# Designing a nanobody against a streptococcal relaxase

The target is a truncated MobA family endonuclease relaxase from Streptococcus.

Target sequence: MIELSNTNKQYQEIKDELVLEIAEIDMKLEETQEKIATLNKMVEVLINLKSEDHETRKLAKYDFAQMNMTESITLDRLNTDILKLQQELGNEINEYEEIARRQDSFVKIINTNKFTVLKFHENALLE

Starting nanobody, numbered sequentially along the chain: EVQLQASGGGFVQPGGSLRLSCAASGYILKYFNVGWFRQAPGKEREFVSAIFASPSGSTYYADSVKGRFTISRDNSKNTVYLQMNSLRAEDTATYYCAPVLFDVNNEPYPPSGYWGQGTQVTVSS

Structure prediction before any mutation:
């Protein structure tokens, strides 16, 4: 009884830490991707401002105003920022995969210890 | 680094059709401007088509493929497609997908050093 209670506390504490790490990296991933999407929309607007199609130019002028874009926003500046964010996104994805691998390893260790110490099935937790 | 993976190539007769797929692990493609490029043996890589990030979904095509190729995005499958119809011998090339950038002349290019594996398309009698 006391062993089970202490093991459950350790399990829950480690699980809570992993949940926080995953939540933090998920927030970073979403933020980075939203920044990329915003910059990519600006690229589309700049390209469409020079479209041969009048209706496309008209919509681009509307979007330019709605996004509060200015003449200082250029394709070169956007490309620089997009490439930096794409590299950051790659780093964040690698971090997520590392956390996921640690979580999987932790579950395997806990199930093994529960099976050994308690002499009962870990299969109910895994199934 | 994650690279976009092209697939779906094959051998087809002139006038035939193929659909190429572009996928990525870990990236949500709807946030990216995605482009198709191709390279025939002994030639430089050339732009084929691009689709801008959702929700706008604006599309662009090289003049050589307009009216024959259609680029599309399926966000539920995290995939970009290139539907190639009325294929011609000159469409024979290795096709690549990549995030697309635009230079000061509004010319599309892939990021420097960004090369995924391509998929071979061969159009021959």
């Amino acid at each position: 009884m006391i062993e089970l209670s202490n093991t459950n506390k350790q399990y829950q504490e480690i699980k809570d830490e992993l949940v926080l790490e995953i939540a933090e990296i998920d927030m970073k991933l979403e933020e980075t991707q939203e920044k990329i999407a915003t910059l990519n929309k600006m690229v589309e607007v700049l390209i469409n401002l020079k479209s041969e199609d009048h209706e496309t130019r008209k919509l681009a002028k509307y979007d330019f105003a709605q996004m509060n874009m200015t003449e200082s926003i250029t394709l070169d500046r956007l490309n620089t920022d997009i490439l930096k964010l794409q590299q950051e996104l790659g780093n964040e994805i690698n971090e997520y995969e590392e956390i996921a691998r640690r979580q999987d390893s932790f579950v395997k260790i806990i199930n093994t210890n529960k099976f050994t110490v308690l002499k009962f099935h870990e299969n109910a937790l895994l199934e | 680094e994650v690279q976009l993976q092209a697939s779906g190539g094959g051998f087809v007769q002139p006038g035939g059709s193929l659909r190429l797929s572009c996928a990525a692990s870990g990236y949500i493609l709807k946030y990216f401007n995605v482009g198709w490029f191709r390279q025939a043996p002994g030639k430089e890589r050339e732009f084929v088509s691009a689709i801008f990030a959702s929700p706008s979904g604006s599309t662009y095509y090289a003049d050589s493929v307009k009216g024959r190729f259609t680029i599309s995005r399926d966000n539920s499958k995290n995939t970009v497609y290139l539907q190639m119809n009325s294929l011609r011998a000159e469409d024979t090339a290795t096709y690549y997908c990549a995030p697309v950038l635009f230079d000061v002349n509004n010319e599309p290019y892939p990021p420097s050093g960004y090369w995924g594996q391509g998929t071979q398309v061969t159009v021959s009698s």

Every structure and every effect on binding described here is a computer prediction, not a measurement.

## CDR3 and CDR1 against the target's helices

Round 1 makes the substitution L101→F in the binder's CDR3, where leucine rests against target I82 and L83. The variant is predicted to bind worse, and the starting design is kept. It cannot be placed reliably on the target, so its contacts are unknown. Both side chains are hydrophobic, but a rigid ring may fit poorly in a space that suits leucine.

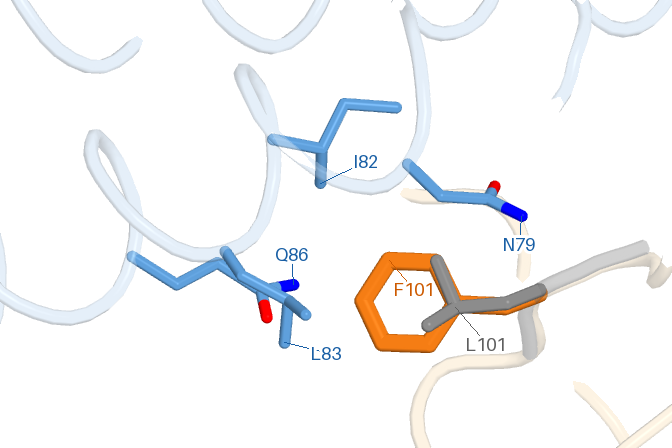
Binder L101→F beside target N79, I82, L83 and Q86, with the old side chain in gray, the new one in orange and target residues in blue. Each close-up shows one of several predicted models, with close polar atoms joined by dashes; a bond that most other predictions lack is treated as absent in the text.

Round 2 tries I28→Y in CDR1, where the isoleucine makes a backbone hydrogen bond to target Q33. This design comes out far ahead in the prediction and becomes the best design so far, so Y28 is carried forward. Tyrosine keeps the same backbone bond. Elsewhere, binder F52 loses contact with target V43, binder S58 loses its hydrogen bond to target E44, and binder Y60 comes away from target I47. These contact changes do not explain the gain.

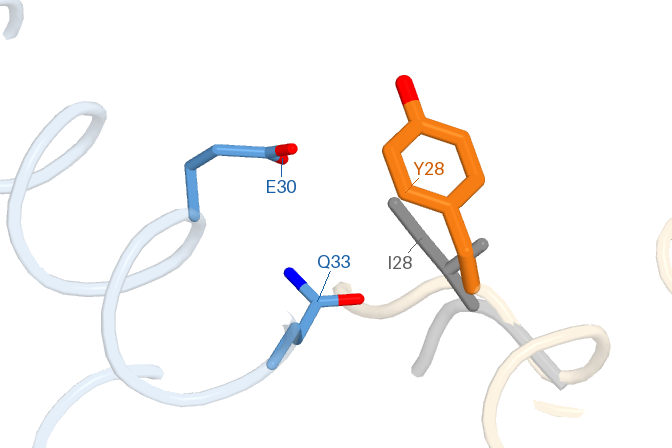
Binder I28→Y with target E30 and Q33.

Round 3 changes the neighboring position with Y27→E. The tyrosine lies against target L89 and I93. The predicted effect is strongly negative, and Y27 stays. Glutamate finds no stable partner, and the binder shifts on the target. Binder Y28 trades its bond to target Q33 for contact with target I93, while binder Y31 and F32 lose target A37 and I36, respectively. Binder F52 now reaches target V43, and binder S54 bonds to target E44. A charged group is probably a poor replacement for a ring that covers hydrophobic side chains.

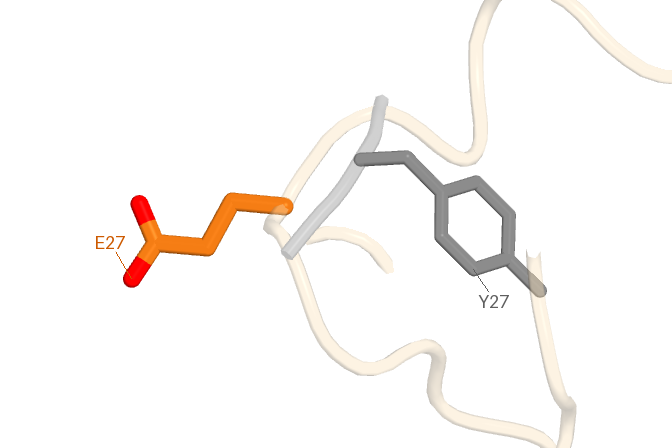
Binder Y27→E, with the old binder superimposed on the new pose and no target residue near enough to draw.

## CDR3 near target L75 and L83

In round 4 the substitution is V104→A, at a CDR3 position that only grazes target K50, L75 and D76. The variant is expected to be a stronger binder, and the best design so far now carries both Y28 and A104. Alanine stays in marginal contact with the same residues, so the contacts offer no clear cause. One possibility is that a smaller side chain lets the loop settle more easily at the rim of the interface.

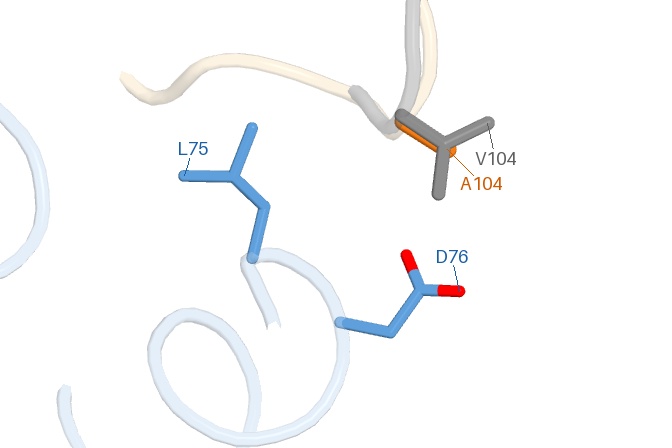
Binder V104→A with target L75 and D76.

Round 5 introduces P111→D in CDR3, where proline sits against target L83. The design falls far behind in the prediction and is dropped. Aspartate hardly reaches that leucine, and a contact between binder framework residue V2 and target L89 also disappears. Proline offers a nonpolar surface and restricts the backbone, and losing either property could account for the result.

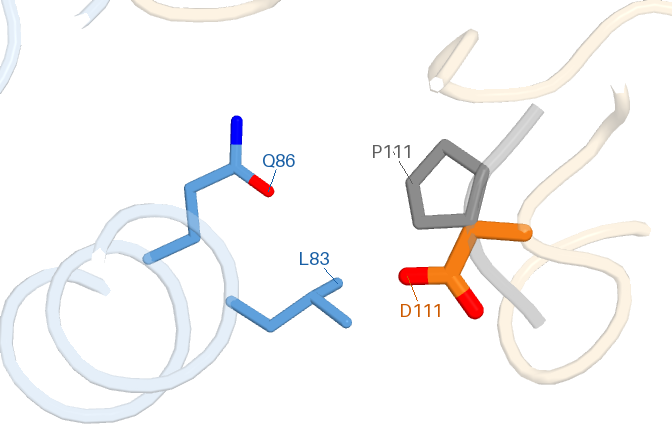
Binder P111→D with target L83 and Q86.

## CDR1 near target I36 and Q33

Round 6 adds a hydroxyl to a CDR1 ring through F32→Y. In the best design so far, this phenylalanine touches target I36, Q86 and L89. The substitution is expected to hurt a great deal, so F32 remains. Tyrosine holds on to target Q86 and L89 but loses I36. Binder V2 and Y27 both leave target L89, and binder Y28 loses its bond to target Q33. New hydrogen bonds from binder S58 to target E44 and N48, and a contact from binder F102 to target L75, do not compensate. The hydroxyl may be hard to accommodate in this largely nonpolar spot, unsettling the surrounding loop.

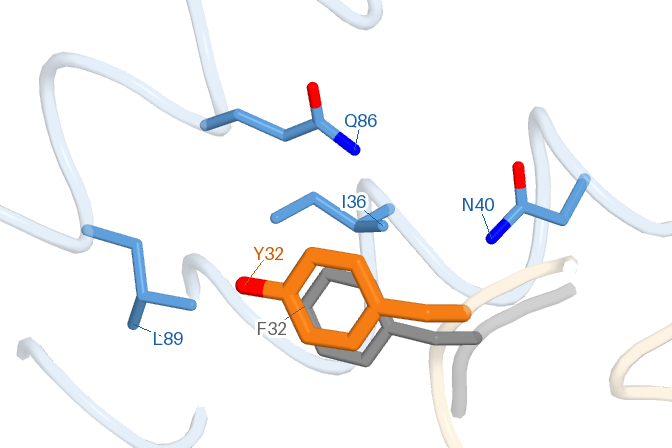
Binder F32→Y among target I36, N40, Q86 and L89.

Round 7 tests Y28→N, replacing the CDR1 tyrosine that makes a backbone hydrogen bond to target Q33. The result is expected to be a weaker binder and is not kept. Asparagine preserves the bond, although binder F32 loses contact with target Q86. Isoleucine, tyrosine and asparagine all make this bond, which suggests that the advantage of tyrosine lies elsewhere, perhaps in how its ring supports the loop.

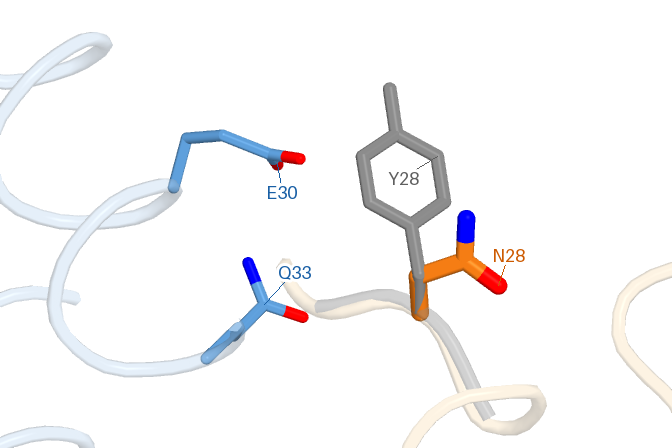
Binder Y28→N with target E30 and Q33.

## The loops facing target I47, L89 and I93

Round 8 places a negative charge in CDR3 with N106→D. The asparagine lies against target I47. Predicted binding is about the same, and the best design so far keeps N106. Aspartate exchanges the isoleucine contact for a salt bridge with target K50. An exposed salt bridge often yields little, because both charges already interact well with water, and that may be the case here.

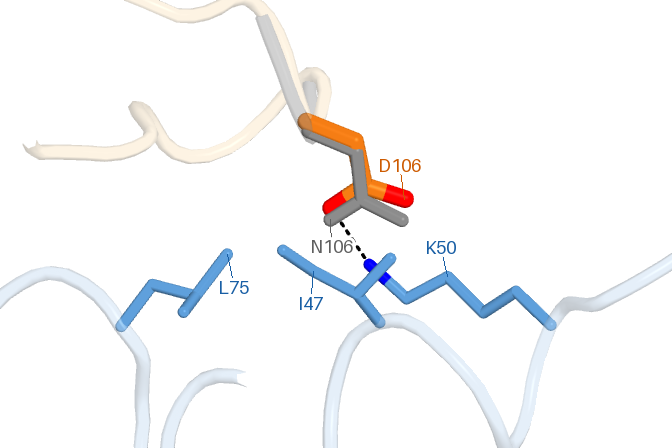
Binder N106→D with target I47, K50 and L75.

In round 9, Y27→N replaces the CDR1 ring that covers target L89 and I93. This variant is predicted to bind much worse and is set aside. Asparagine makes no lasting contact. Binder Y28 now leans on target L29, Q33 and I93 but gives up its backbone bond, while binder F32 loses target I36 and binder L101 loses target I82. Since a neutral side chain fares badly here just as glutamate does, the likely common cause is the loss of the large ring, more than charge itself.

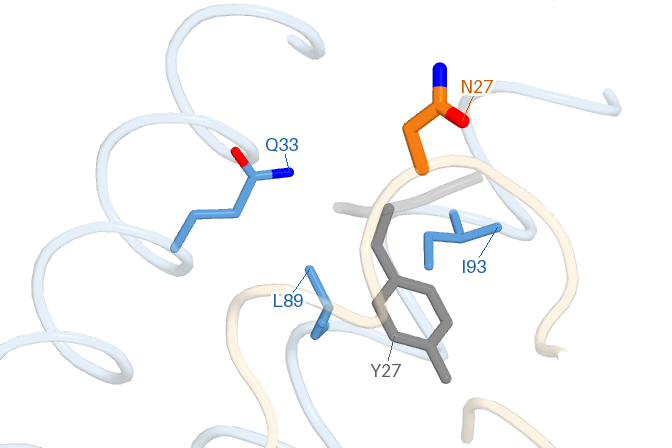
Binder Y27→N with target Q33, L89 and I93.

Round 10 makes F102→S in CDR3. The phenylalanine contacts target V43 and I47 and forms a backbone hydrogen bond to target N79. The predicted effect is large and negative, so F102 is retained. No dependable binding pose emerges for the variant. Serine could in principle make the same backbone bond, so the missing hydrophobic bulk is the more plausible explanation.

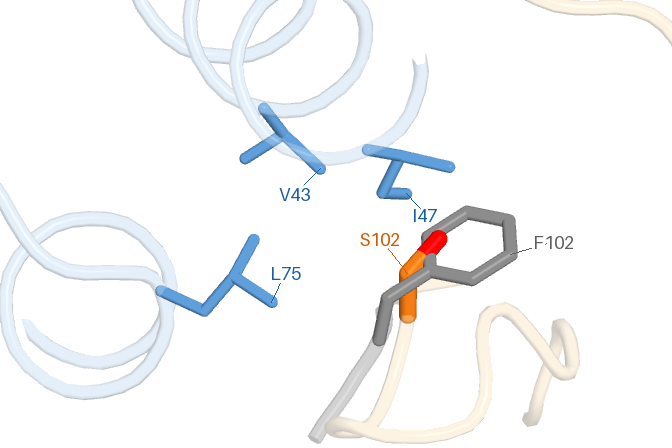
Binder F102→S with target V43, I47 and L75.

## CDR1 along target E30 to N40

Round 11 removes a hydroxyl with Y31→F. This CDR1 tyrosine rests on target Q33 and A37 and has a backbone hydrogen bond to target N40. The variant comes out far behind in the prediction, and Y31 stays. Phenylalanine preserves all of these contacts, so they do not explain the loss. The hydroxyl appears to matter, although no specific partner for it is evident.

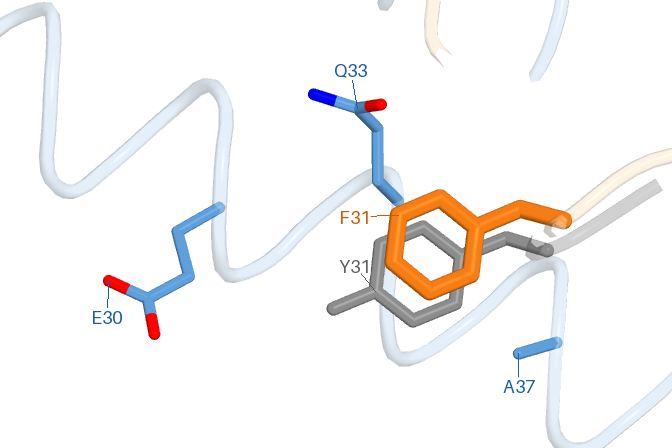
Binder Y31→F with target E30, Q33 and A37.

Round 12 brings a positive charge into CDR1 with Y28→R, at the position whose backbone bond goes to target Q33. The design is expected to be a much weaker binder and is discarded. Arginine keeps that bond and adds a salt bridge to target E30. Binder S54 also gains a hydrogen bond to target E44, and binder F102 reaches target L75. The added contacts give no reason for the decline. Tyrosine outperforms isoleucine, asparagine and arginine here, which may reflect a preference for its flat aromatic shape.

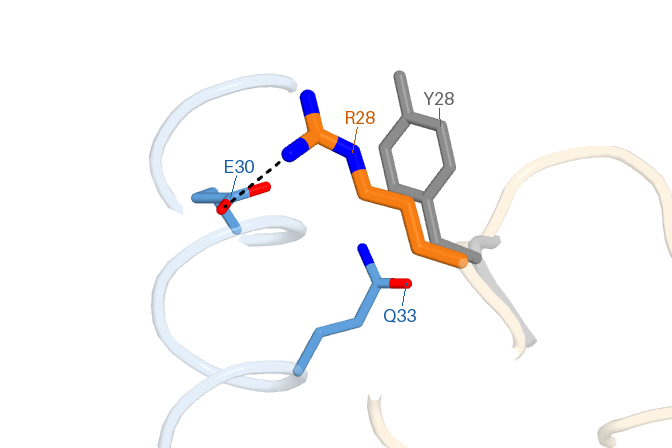
Binder Y28→R with target E30 and Q33.

Round 13 tries Y31→M, putting a flexible chain in place of the tyrosine that touches target Q33 and A37 and bonds through the backbone to N40. Predicted binding is far worse, leaving the best design so far unchanged. Methionine retains target Q33 and the backbone bond but loses A37, while binder F102 picks up target L75. Together with the phenylalanine result, this suggests that hydrophobic character alone is not enough at position 31.

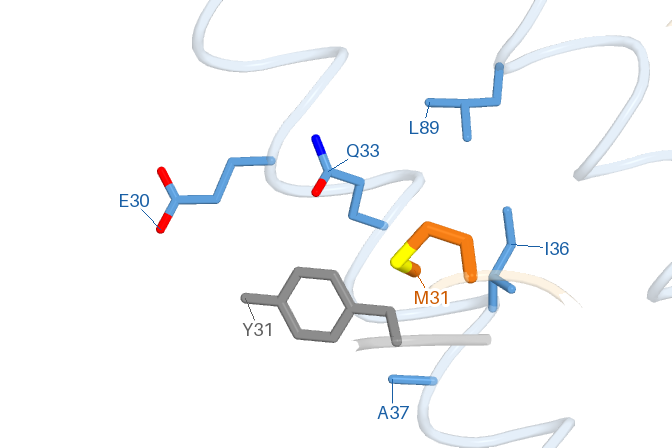
Binder Y31→M with target E30, Q33, I36, A37 and L89.

## CDR3 and CDR2 near target I47 and Q86

In round 14, N106→G removes the CDR3 side chain that contacts target I47. The predicted effect is roughly neutral, and the substitution is not adopted. Glycine only brushes target I47 and L75. With asparagine, aspartate and glycine all performing alike, this side chain probably contributes little.

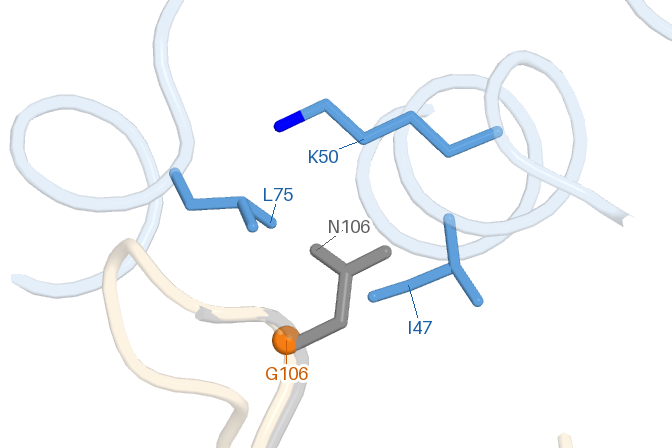
Binder N106→G with target I47, K50 and L75.

Round 15 makes P99→K near the start of CDR3, where proline touches target Q86. The substitution is expected to hurt severely, and P99 is kept. The variant's placement is too uncertain for its contacts to be read. Proline may help set the path of the loop, which a long, flexible, charged lysine could disturb.

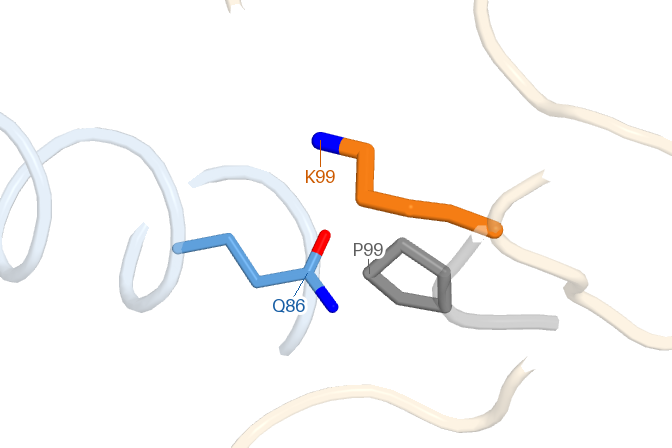
Binder P99→K with target Q86.

Round 16 turns to CDR2 with F52→Y. Here the phenylalanine lies across target E44 and I47. The prediction puts the variant far behind, so F52 remains. Tyrosine keeps target E44 but loses I47, and the hydrogen bond from binder Y109 to target N79 also goes. A likely reading is that accommodating the polar hydroxyl draws the ring away from its hydrophobic partner.

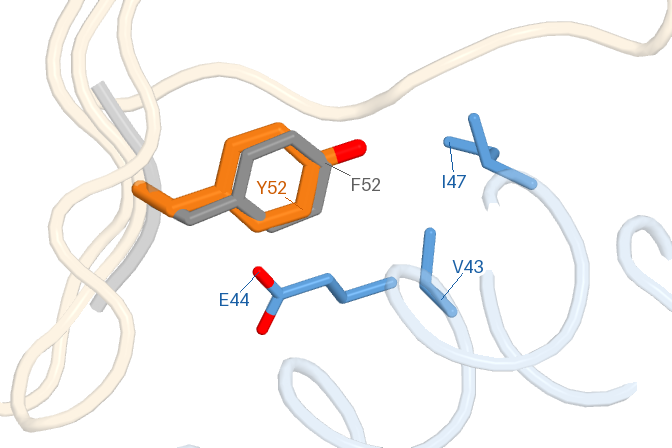
Binder F52→Y with target V43, E44 and I47.

## CDR1 over target Q33 and A37

Round 17 tests Y31→Q, exchanging the ring on target Q33 and A37 for a polar amide. The variant is predicted to bind much worse and is not carried forward. Glutamine keeps both contacts and the backbone bond to target N40, and binder F102 gains target L75, so the contacts again leave the loss unexplained. Position 31 may need a ring and a polar tip together, a combination that phenylalanine, methionine and glutamine all lack.

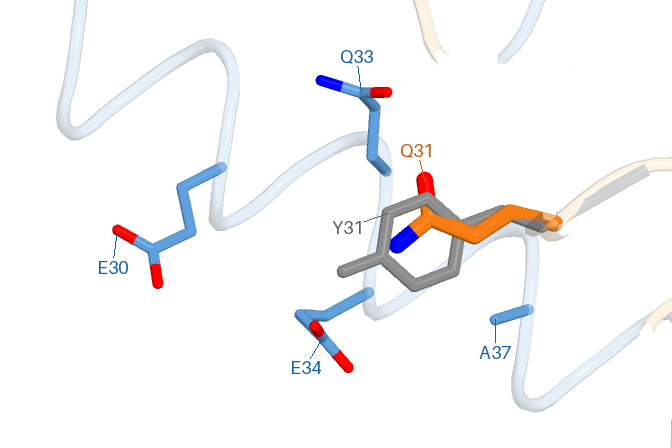
Binder Y31→Q with target E30, Q33, E34 and A37.

## The whole interface

The best design overall is the one from round 4, carrying I28→Y and V104→A. It is predicted to bind far better than the starting nanobody, and its interface is modelled with confidence.

Final sequence: EVQLQASGGGFVQPGGSLRLSCAASGYYLKYFNVGWFRQAPGKEREFVSAIFASPSGSTYYADSVKGRFTISRDNSKNTVYLQMNSLRAEDTATYYCAPVLFDANNEPYPPSGYWGQGTQVTVSS

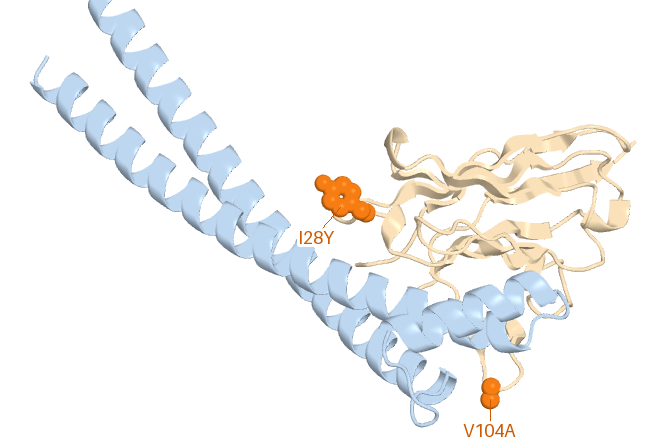
The final complex, with the target in pale blue, the binder in pale orange and the substituted side chains Y28 and A104 as orange spheres.

The predictions favor a binder that covers the nonpolar patches on this target's helices with rings and other hydrophobic side chains. In CDR1, that means Y27 on target L89 and I93, and F32 on target I36, Q86 and L89. Binder F52 and F102 share target I47, while binder L101 meets target I82 and L83 and is preferred over the bulkier phenylalanine. Proline is favored at binder positions 99 and 111, against target Q86 and L83, respectively. Backbone hydrogen bonds from binder Y28, Y31 and F102 to target Q33, N40 and N79 accompany this packing.

The choice of ring matters: the predictions favor tyrosine at binder positions 28 and 31, but phenylalanine at 32 and 52. At the rim, alanine is preferred to valine at binder position 104, and position 106 tolerates both replacements tried. The changes to avoid, by these predictions, are replacing interface rings or prolines with polar or charged side chains, adding a hydroxyl to binder F32 or F52, and removing the one on binder Y31. The salt bridges formed with target E30 and K50 bring no net predicted gain, so well-fitted packing appears the better thing to preserve on this surface.